# Reading the interface between a minibinder and an RloB-like protein

A lone tryptophan sits in a mostly helical site on a bacterial RloB-like protein, alongside valines, lysines and a tyrosine. That protein is the target of an 81-residue minibinder.

Target sequence: MGRFRRSFSRTYGQRSYKKLFVIATEGKKTEPAYFRMLADSSKLVKIKCIKGDAKSAPGYVLKRMVLCLQEEDLQKGDEAWIVIDQDQWEEHQMETLFVWEKATENRGIALSNPNFEYWLLLHFEEGTKLAHAEDCSRRLKKYIPGYDKGIDPGHFTSEQVRQAVERARARTKGKPAACFGSTSVYRLVENILTARD

Starting binder: MTERERLFQEEKRAVGSRVIDKFKDPEKRRAFEELLNKREYTYADYMQFIMLLWSIESGVSDDVIMDVFLEFVSIVFKYQQ

Predicted complex (target, then binder):
């Protein structure tokens, strides 16, 4: 276990941005690249990503987030989010995340079932008739042929992001968290878009 | 003390016994014991519980810590939720 320590906090009134999002991801490359893309067009929002590593289980993602927040003094209105895929984890493994979410205001869990590729797919289509997790990445490659090499800002237009939010909301709101073909990433994206505009 | 309250404390002590001897720092061990002895818990208390577990320097894997934490939460929900 790493050592808990407190570093000097930023002095109030010295930020070049208005709102910080701390985002811990299960994945190492795709999720961080996506969220940084959303913020790059704005001086009002800063994204701090805590990238995934070989230990991707929910408890390890949570530990990385908690350690980061010990050194990062969140200000009023800042948000902390854990972005995780449902497809490899049992509900009891996810329970620690929901406890964390409820412990303090401005915490969120962005859960995708089966995976983050489902969220990305919704930028291009309604995402219907999916049977397996690999269907998401297979279809996604048809819209982004170089997907395996990563994503960049040119892959998604502002309108496609808004469409993804609406499609995800329509399929996710009011449904059980473990429902296949759902994603709450739209909640995080809505908050980022609101804060940058 | 009621029978239900006694059973609640007994189950919490059983869970705590899995890790109590791993706290080398007496102040952390005392803080952990005080937390175990509370009669009601908030979500902030649950986070303090797991943070104390993560502060254990050695001798406990993260998998064991998560298992202890989830068992503790389950016990509290059984008696109060």
């Amino acid at each position: 276990m790493g050592r808990f320590r407190r570093s000097f906090s930023r002095t109030y009134g010295q930020r070049s941005y208005k709102k910080l999002f701390v985002i811990a991801t299960e994945g190492k490359k795709t999720e961080p690249a996506y969220f940084r893309m959303l913020a790059d067009s704005s001086k009002l929002v800063k994204i701090k990503c805590i990238k995934g590593d070989a230990k991707s289980a929910p408890g390890y993602v949570l530990k990385r987030m908690v350690l980061c927040l010990q050194e990062e003094d969140l200000q009023k209105g800042d948000e902390a989010w854990i972005v995780i895929d449902q497809d490899q984890w049992e509900e009891h493994q996810m329970e620690t995340l929901f406890v964390w979410e409820k412990a303090t205001e401005n915490r969120g869990i962005a859960l995708s079932n089966p995976n983050f590729e489902y969220w990305l797919l919704l930028h291009f289509e309604e995402g219907t008739k999916l049977a397996h997790a690999e269907d998401c990445s297979r279809r996604l490659k048809k819209y982004i042929p170089g997907y395996d090499k990563g994503i960049d800002p040119g892959h998604f237009t502002s309108e496609q992001v808004r469409q993804a939010v609406e499609r995800a909301r329509a399929r996710t709101k009011g449904k059980p968290a473990a429902c296949f073909g759902s994603t709450s990433v739209y909640r995080l994206v809505e908050n980022i878009l609101t804060a940058r505009d | 003390m009621t029978e239900r309250e006694r059973l609640f404390q007994e189950e919490k002590r059983a869970v705590g016994s899995r890790v109590i001897d791993k706290f080398k720092d007496p102040e952390k061990r005392r803080a952990f014991e005080e937390l175990l002895n509370k009669r009601e818990y908030t979500y902030a208390d649950y986070m303090q519980f797991i943070m104390l577990l993560w502060s254990i320097e050695s001798g406990v894997s993260d998998d064991v810590i998560m298992d202890v934490f989830l068992e503790f939460v389950s016990i509290v929900f059984k008696y109060q939720q």

At the start, binder helix 3 lies against the target's Trp100, Val99 and Val66, while helix 4 meets its Tyr60, Lys63 and Thr96. All structures here are modelled, and their effects on binding are computed rather than measured. Each mutant is built from and compared with the best design so far, called the template.

## M47F+L53Y+D63F

Binder Met47 rests on the target's Trp100, Leu53 has no stable contact, and Asp63 hydrogen-bonds to the target's Tyr60. What happens when all three become aromatic?

The mutant ranks far worse, and the template stays. Its modelled placement is too uncertain to show which mutation is responsible.

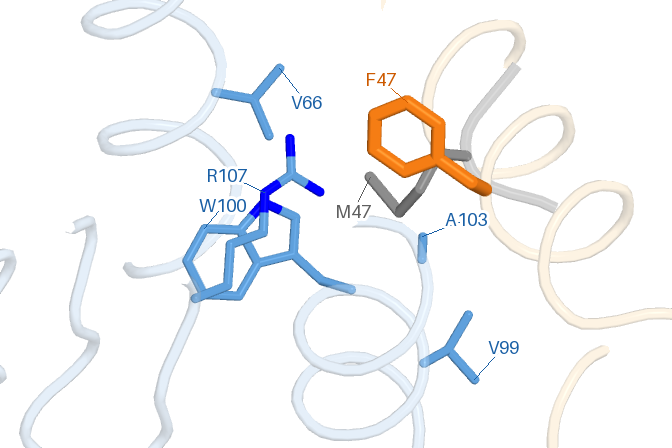
M47F, with the old side chain gray, the new one orange, and target Val99, Trp100 and Ala103 among the residues in blue. Only one of the repeated predictions is pictured each time, with dashes for its possible hydrogen bonds; only those that persist from model to model count as bonds in the text.

## Y46L

Tyr46, on binder helix 3, lies against the target's Val99. How does leucine compare?

It ranks far better, and this mutant becomes the template. Leu46 keeps the contact, and binder Met47 now reaches Val99 too. Removing the bulky ring may let the helix settle more comfortably.

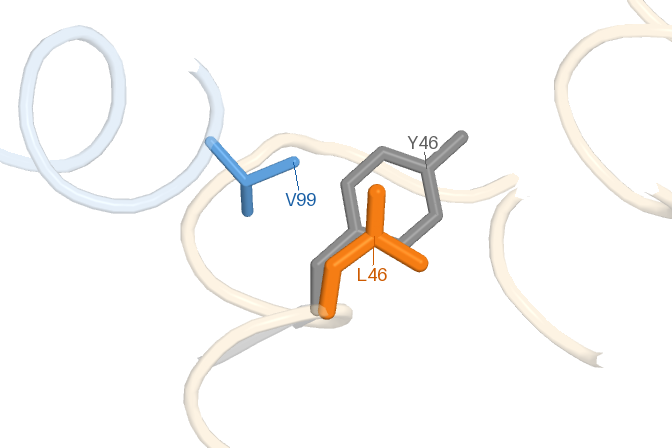
Y46L beside target Val99.

## M47E

Binder Met47 now touches the target's Val99 and Trp100. What does a negative charge do here?

Glutamate is predicted to weaken binding and is not kept. It leaves both partners for the target's Ala103 and a salt bridge with Arg107. That ion pair apparently cannot repay the lost hydrophobic packing.

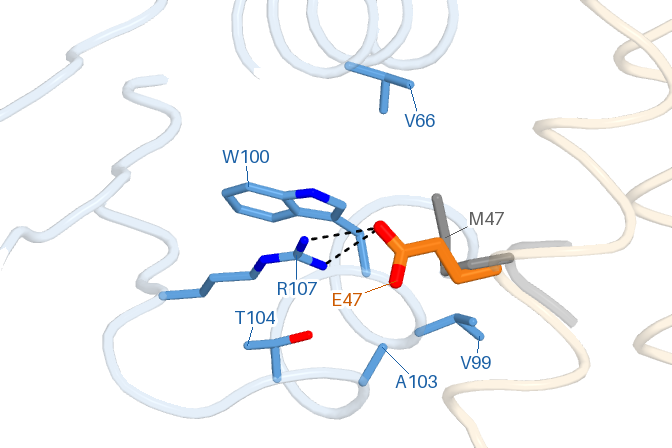
M47E with target Val99, Trp100, Ala103 and Arg107.

## L46G

Binder Leu46 sits against the target's Val99. What follows if glycine removes the side chain?

The ranking is about the same, so leucine stays. Gly46 only grazes Val99, and some helix 4 contacts rearrange. This suggests that the earlier gain owes more to losing tyrosine than to adding leucine.

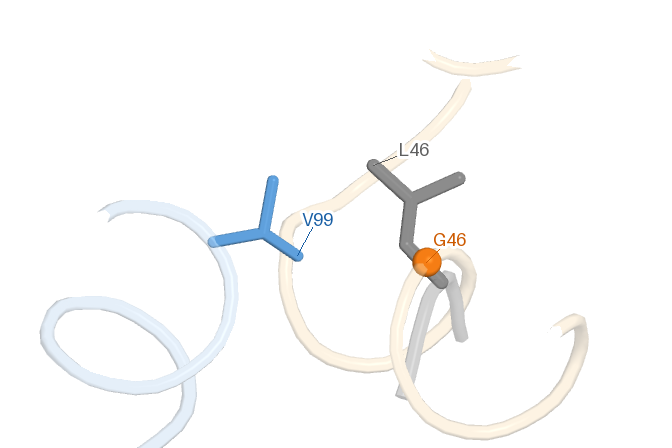
L46G beside target Val99.

## Y43V+L70R

Binder Tyr43 covers the target's Val99, Lys102 and Ala103, while Leu70 on helix 4 meets the target's His92 and Thr96. How do valine and arginine fare?

The pair underperforms by a wide margin in silico and is dropped. Val43 keeps the same partners, but Arg70 loses Thr96, and binder Asp62 stops packing against target Lys63. The long, charged arginine may fit poorly, although neither mutation is tested alone.

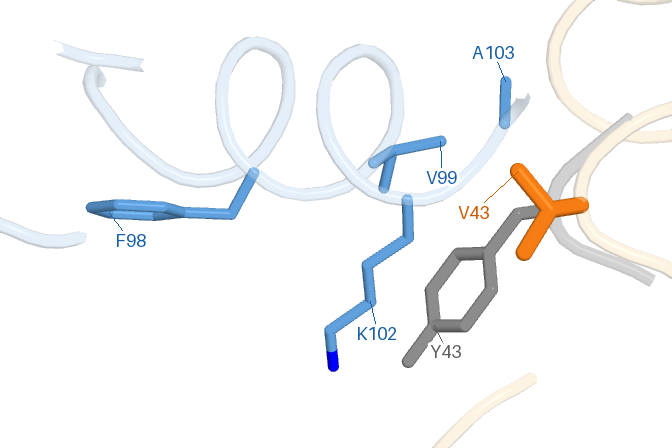
Y43V with target Val99, Lys102 and Ala103.

## M51R

Met51, on binder helix 3, contacts the target's Val66. What is the effect of arginine?

The mutant ranks worse, leaving the template unchanged. Arg51 hardly reaches Val66, probably because a charged group is a poor partner for valine.

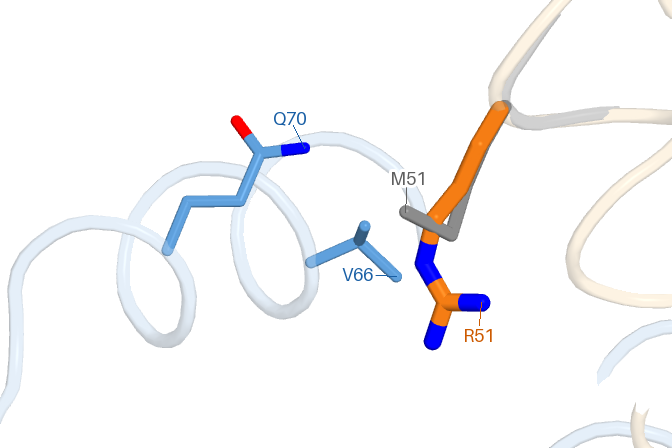
M51R with target Val66 and Gln70.

## M51F

What if binder Met51, against the same target valine, becomes phenylalanine?

This too is predicted to weaken binding, so methionine remains. The ring still contacts Val66, so the contacts alone do not explain the result. A flexible chain may fit better than a rigid ring.

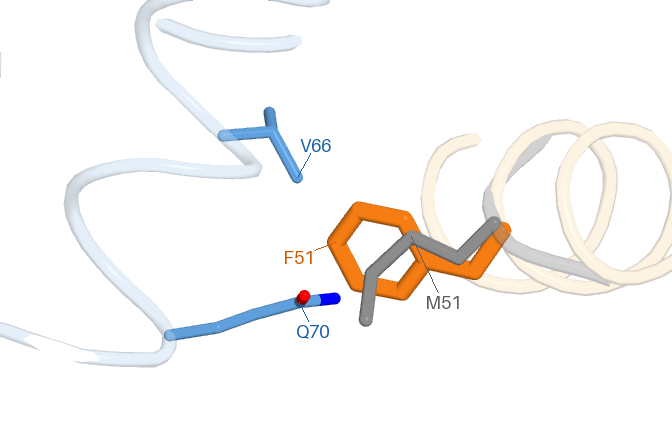
M51F with target Val66 and Gln70.

## F77M

Phe77, late in binder helix 4, only brushes the target's Val99. How does methionine rank?

It comes out about level, and phenylalanine is retained. Met77 brushes the target's Glu95 instead, apparently trading one marginal contact for another.

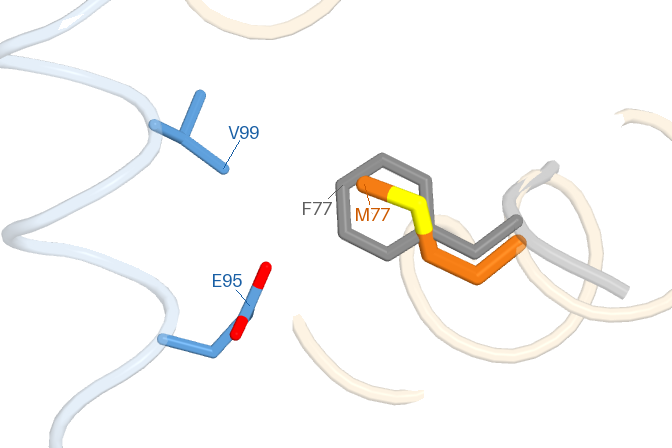
F77M with target Glu95 and Val99.

## L46F+D63E+L70Q

Binder Leu46 touches target Val99, Asp63 hydrogen-bonds to target Tyr60, and Leu70 meets target His92 and Thr96. What do a ring, a longer acid and an amide do in their places?

Together they underperform in silico and are set aside. Phe46 keeps Val99 and the new glutamine adds target Gln93, but Glu63 loses the hydrogen bond. Binder Met47 also leaves Val99, and binder Met66 leaves Thr96. Any of these losses could contribute.

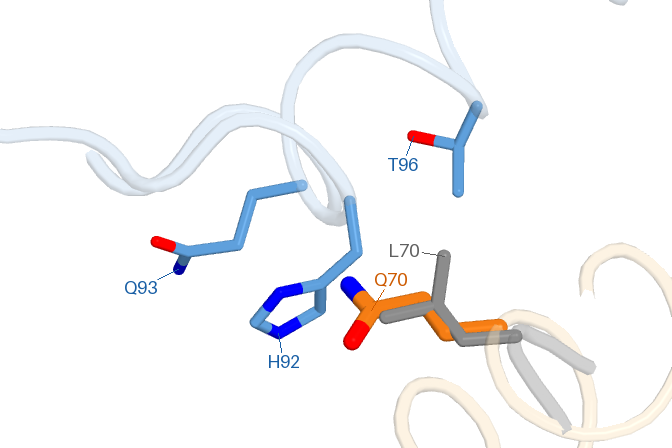
L70Q with target His92, Gln93 and Thr96.

## M47L+M51F+W54L

Along binder helix 3, Met47 touches target Val99 and Trp100, Met51 touches target Val66, and Trp54 spans target Leu62, Lys63 and Val66. What comes of exchanging them for other hydrophobic residues?

Predicted binding is much weaker, and the template stands. Leu47 contacts only target Ala103, Leu54 loses Leu62, and Phe51 keeps Val66. Since M51F alone costs less, the leucines probably add to the damage through their shorter reach.

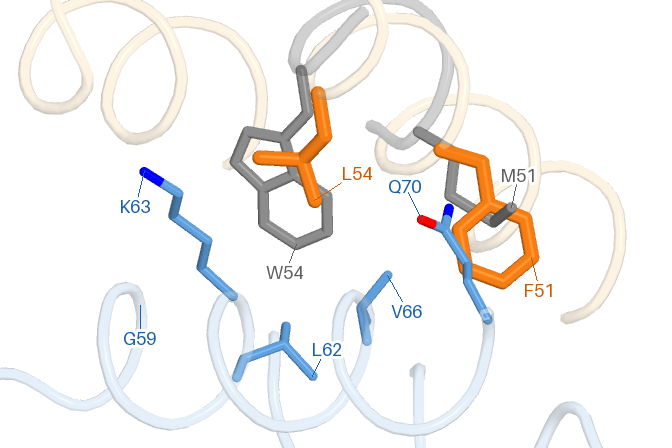
W54L and M51F with target Leu62, Lys63 and Val66.

## D62A

Asp62, on binder helix 4, lies against the target's Tyr60 and Lys63 and forms a salt bridge with the lysine. How does alanine do?

It ranks far worse, so aspartate stays. Ala62 still touches Tyr60 but loses Lys63 entirely, which points to the acidic group as the important part.

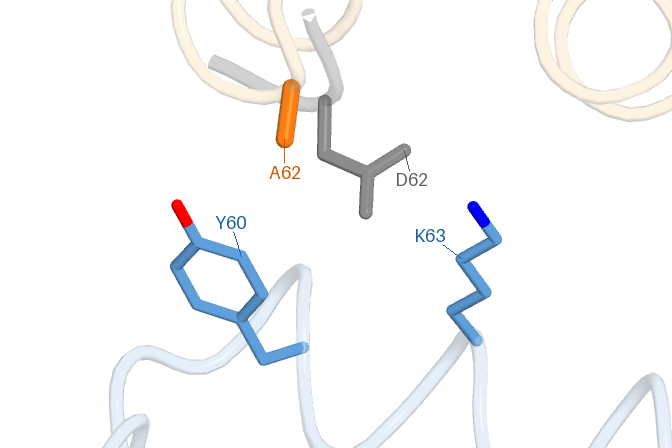
D62A with target Tyr60 and Lys63.

## M47F

Binder Met47 lies across the target's Val99 and Trp100. What does phenylalanine do as the only mutation?

It underperforms in silico and is not adopted. The ring keeps Trp100 and gains target Val66 and Ala103, but gives up Val99. Shape seems to matter here as well as hydrophobicity.

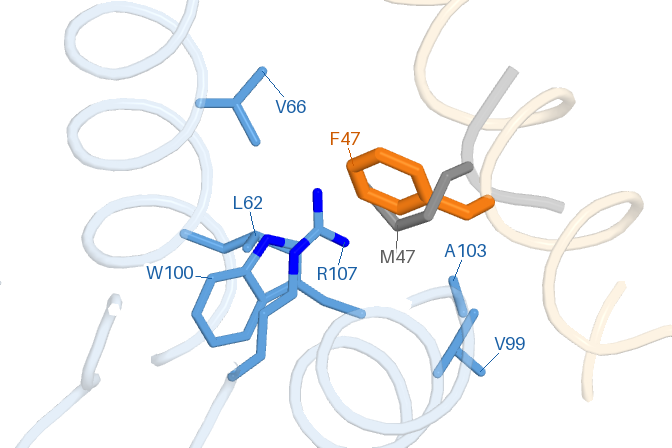
M47F with target Val66, Val99, Trp100 and Ala103.

## Y43I+F69V

Binder Tyr43 covers target Val99, Lys102 and Ala103, and binder Phe69 rests on target Thr96. What happens when both rings give way to smaller, branched side chains?

The pair is predicted to strengthen binding and enters the template. Ile43 keeps the same partners, while Val69 scarcely reaches Thr96. Helix 4 contacts shift: binder Asp63 gains a salt bridge with target Lys55, and binder Met66 moves from Thr96 to target Tyr60 and Lys63, where binder Asp62 loses its packing. This rearrangement may underlie the gain, but neither mutation can take sole credit.

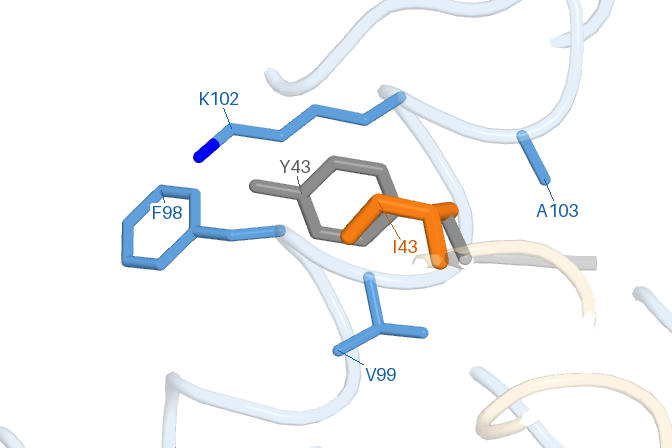
Y43I with target Val99, Lys102 and Ala103.

## M51I+W54L+S74A

Binder Met51 now meets target Val66 and Gln70, Trp54 spans target Leu62, Lys63 and Val66, and Ser74 skims target His92 and Glu95. How do isoleucine, leucine and alanine compare?

The mutant ranks worse and is discarded. Ile51 only grazes its partners, Leu54 again loses Leu62, and Ala74 stays marginal. New contacts elsewhere, including binder Ile50 on target Val99, apparently do not offset the thinner packing.

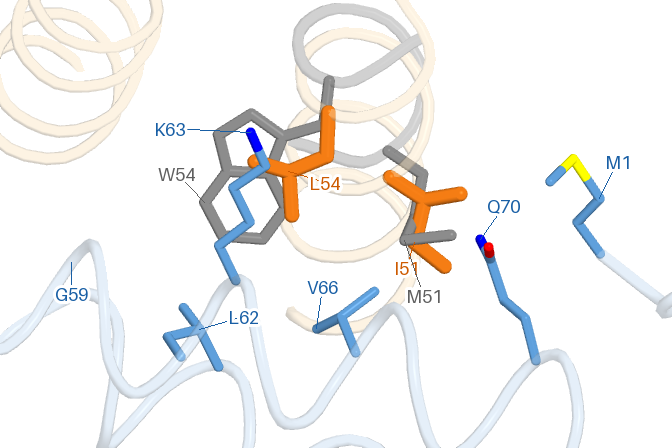
W54L and M51I with target Leu62, Lys63, Val66 and Gln70.

## I43Y+A44Q+L70E

Binder Ile43 covers target Val99, Lys102 and Ala103, Ala44 has no lasting contact, and Leu70 now just skims target Gln93 and Thr96. What if tyrosine returns, joined by glutamine and glutamate?

This mutant outperforms the template in silico and replaces it. Tyr43 keeps the same partners, Gln44 lies against Ala103 and hydrogen-bonds to its backbone, and Glu70 settles on Gln93. At target Tyr60, binder Asp62 regains its packing and Asp63 adds a backbone hydrogen bond. The new hydrogen bonds plausibly help, though the mutations' shares cannot be separated.

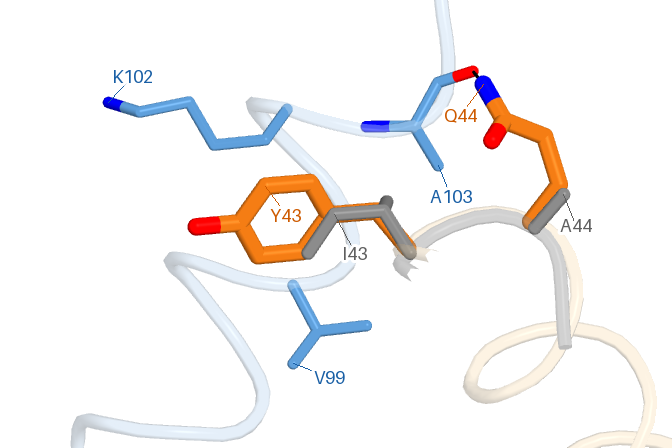
I43Y and A44Q with target Val99, Lys102 and Ala103.

## D62P+M66F+V69I

On binder helix 4, Asp62 touches target Tyr60, Met66 covers target Gly59 and Tyr60, and Val69 grazes target Thr96. What do proline, phenylalanine and isoleucine bring?

They are predicted to weaken binding and are not carried forward. Phe66 adds target Lys63 and Ile69 stays marginal, but Pro62 nearly loses Tyr60. Binder Asp63 also loses its backbone hydrogen bond, and binder Met51 leaves target Val66. Rigid proline or the larger ring may disturb how the helices sit.

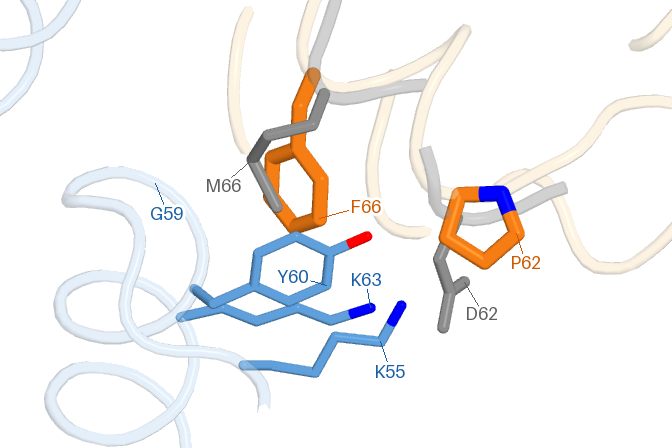
M66F and D62P with target Gly59, Tyr60 and Lys63.

## M47I+D62T+D63L

Binder Met47 contacts target Val99, Trp100 and Ala103, while Asp62 touches target Tyr60 and Asp63 hydrogen-bonds to it. What is the result of branched, uncharged residues at all three positions?

The mutant ranks far worse, and the template holds. Ile47 loses Val99 and Leu63 loses the hydrogen bonding, although Thr62 keeps Tyr60 and hydrogen-bonds to target Lys63. Binder Trp54 also leaves target Leu62 and Val66, so the penalty probably involves both helices.

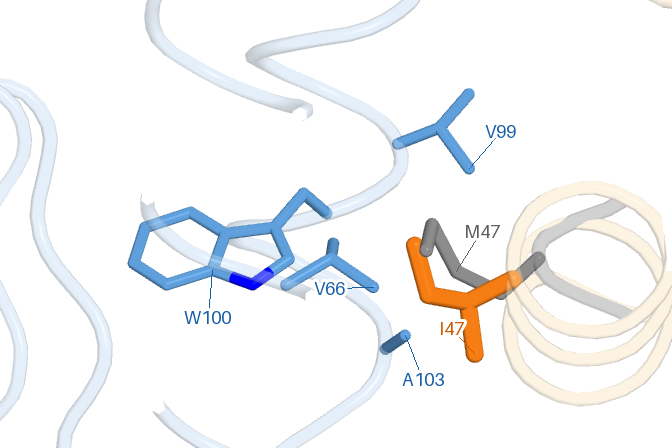
M47I with target Val99, Trp100 and Ala103.

## The final design

The best design carries A44Q+Y46L+F69V+L70E relative to the start. It ranks far better than the starting binder, and its interface is predicted with confidence.

Final binder: MTERERLFQEEKRAVGSRVIDKFKDPEKRRAFEELLNKREYTYQDLMQFIMLLWSIESGVSDDVIMDVVEEFVSIVFKYQQ

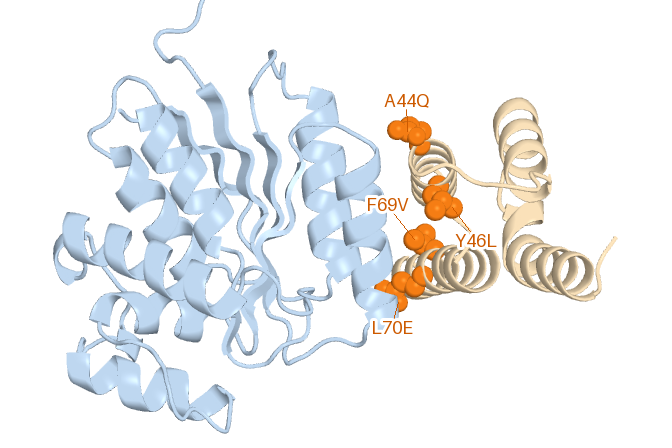
The final complex, with the target pale blue, the binder pale orange and side chains that differ from the start as orange spheres.

## What this target wants from a binder

On binder helix 3, the predictions favor flexible hydrophobic side chains: Met47 against target Val99 and Trp100, and Met51 against target Val66. The charged and aromatic replacements tried at both rank worse. Binder Trp54 appears useful for reaching target Leu62, though it is never changed alone. At binder position 46, leucine or even glycine is preferred to tyrosine.

On helix 4, the predictions favor aspartates at positions 62 and 63, facing the target's Tyr60 and nearby lysines. The evidence is most direct for Asp62, although its salt bridge is absent from the final model. Every mutant that replaces either aspartate ranks worse.

Toward the edges, binder Tyr43, Gln44, Val69 and Glu70 are supported only in combination, with the glutamine offering a hydrogen bond to the target's backbone. The predictions argue against a bulky ring at binder position 46, charge at 47 or 51, and giving up the two aspartates.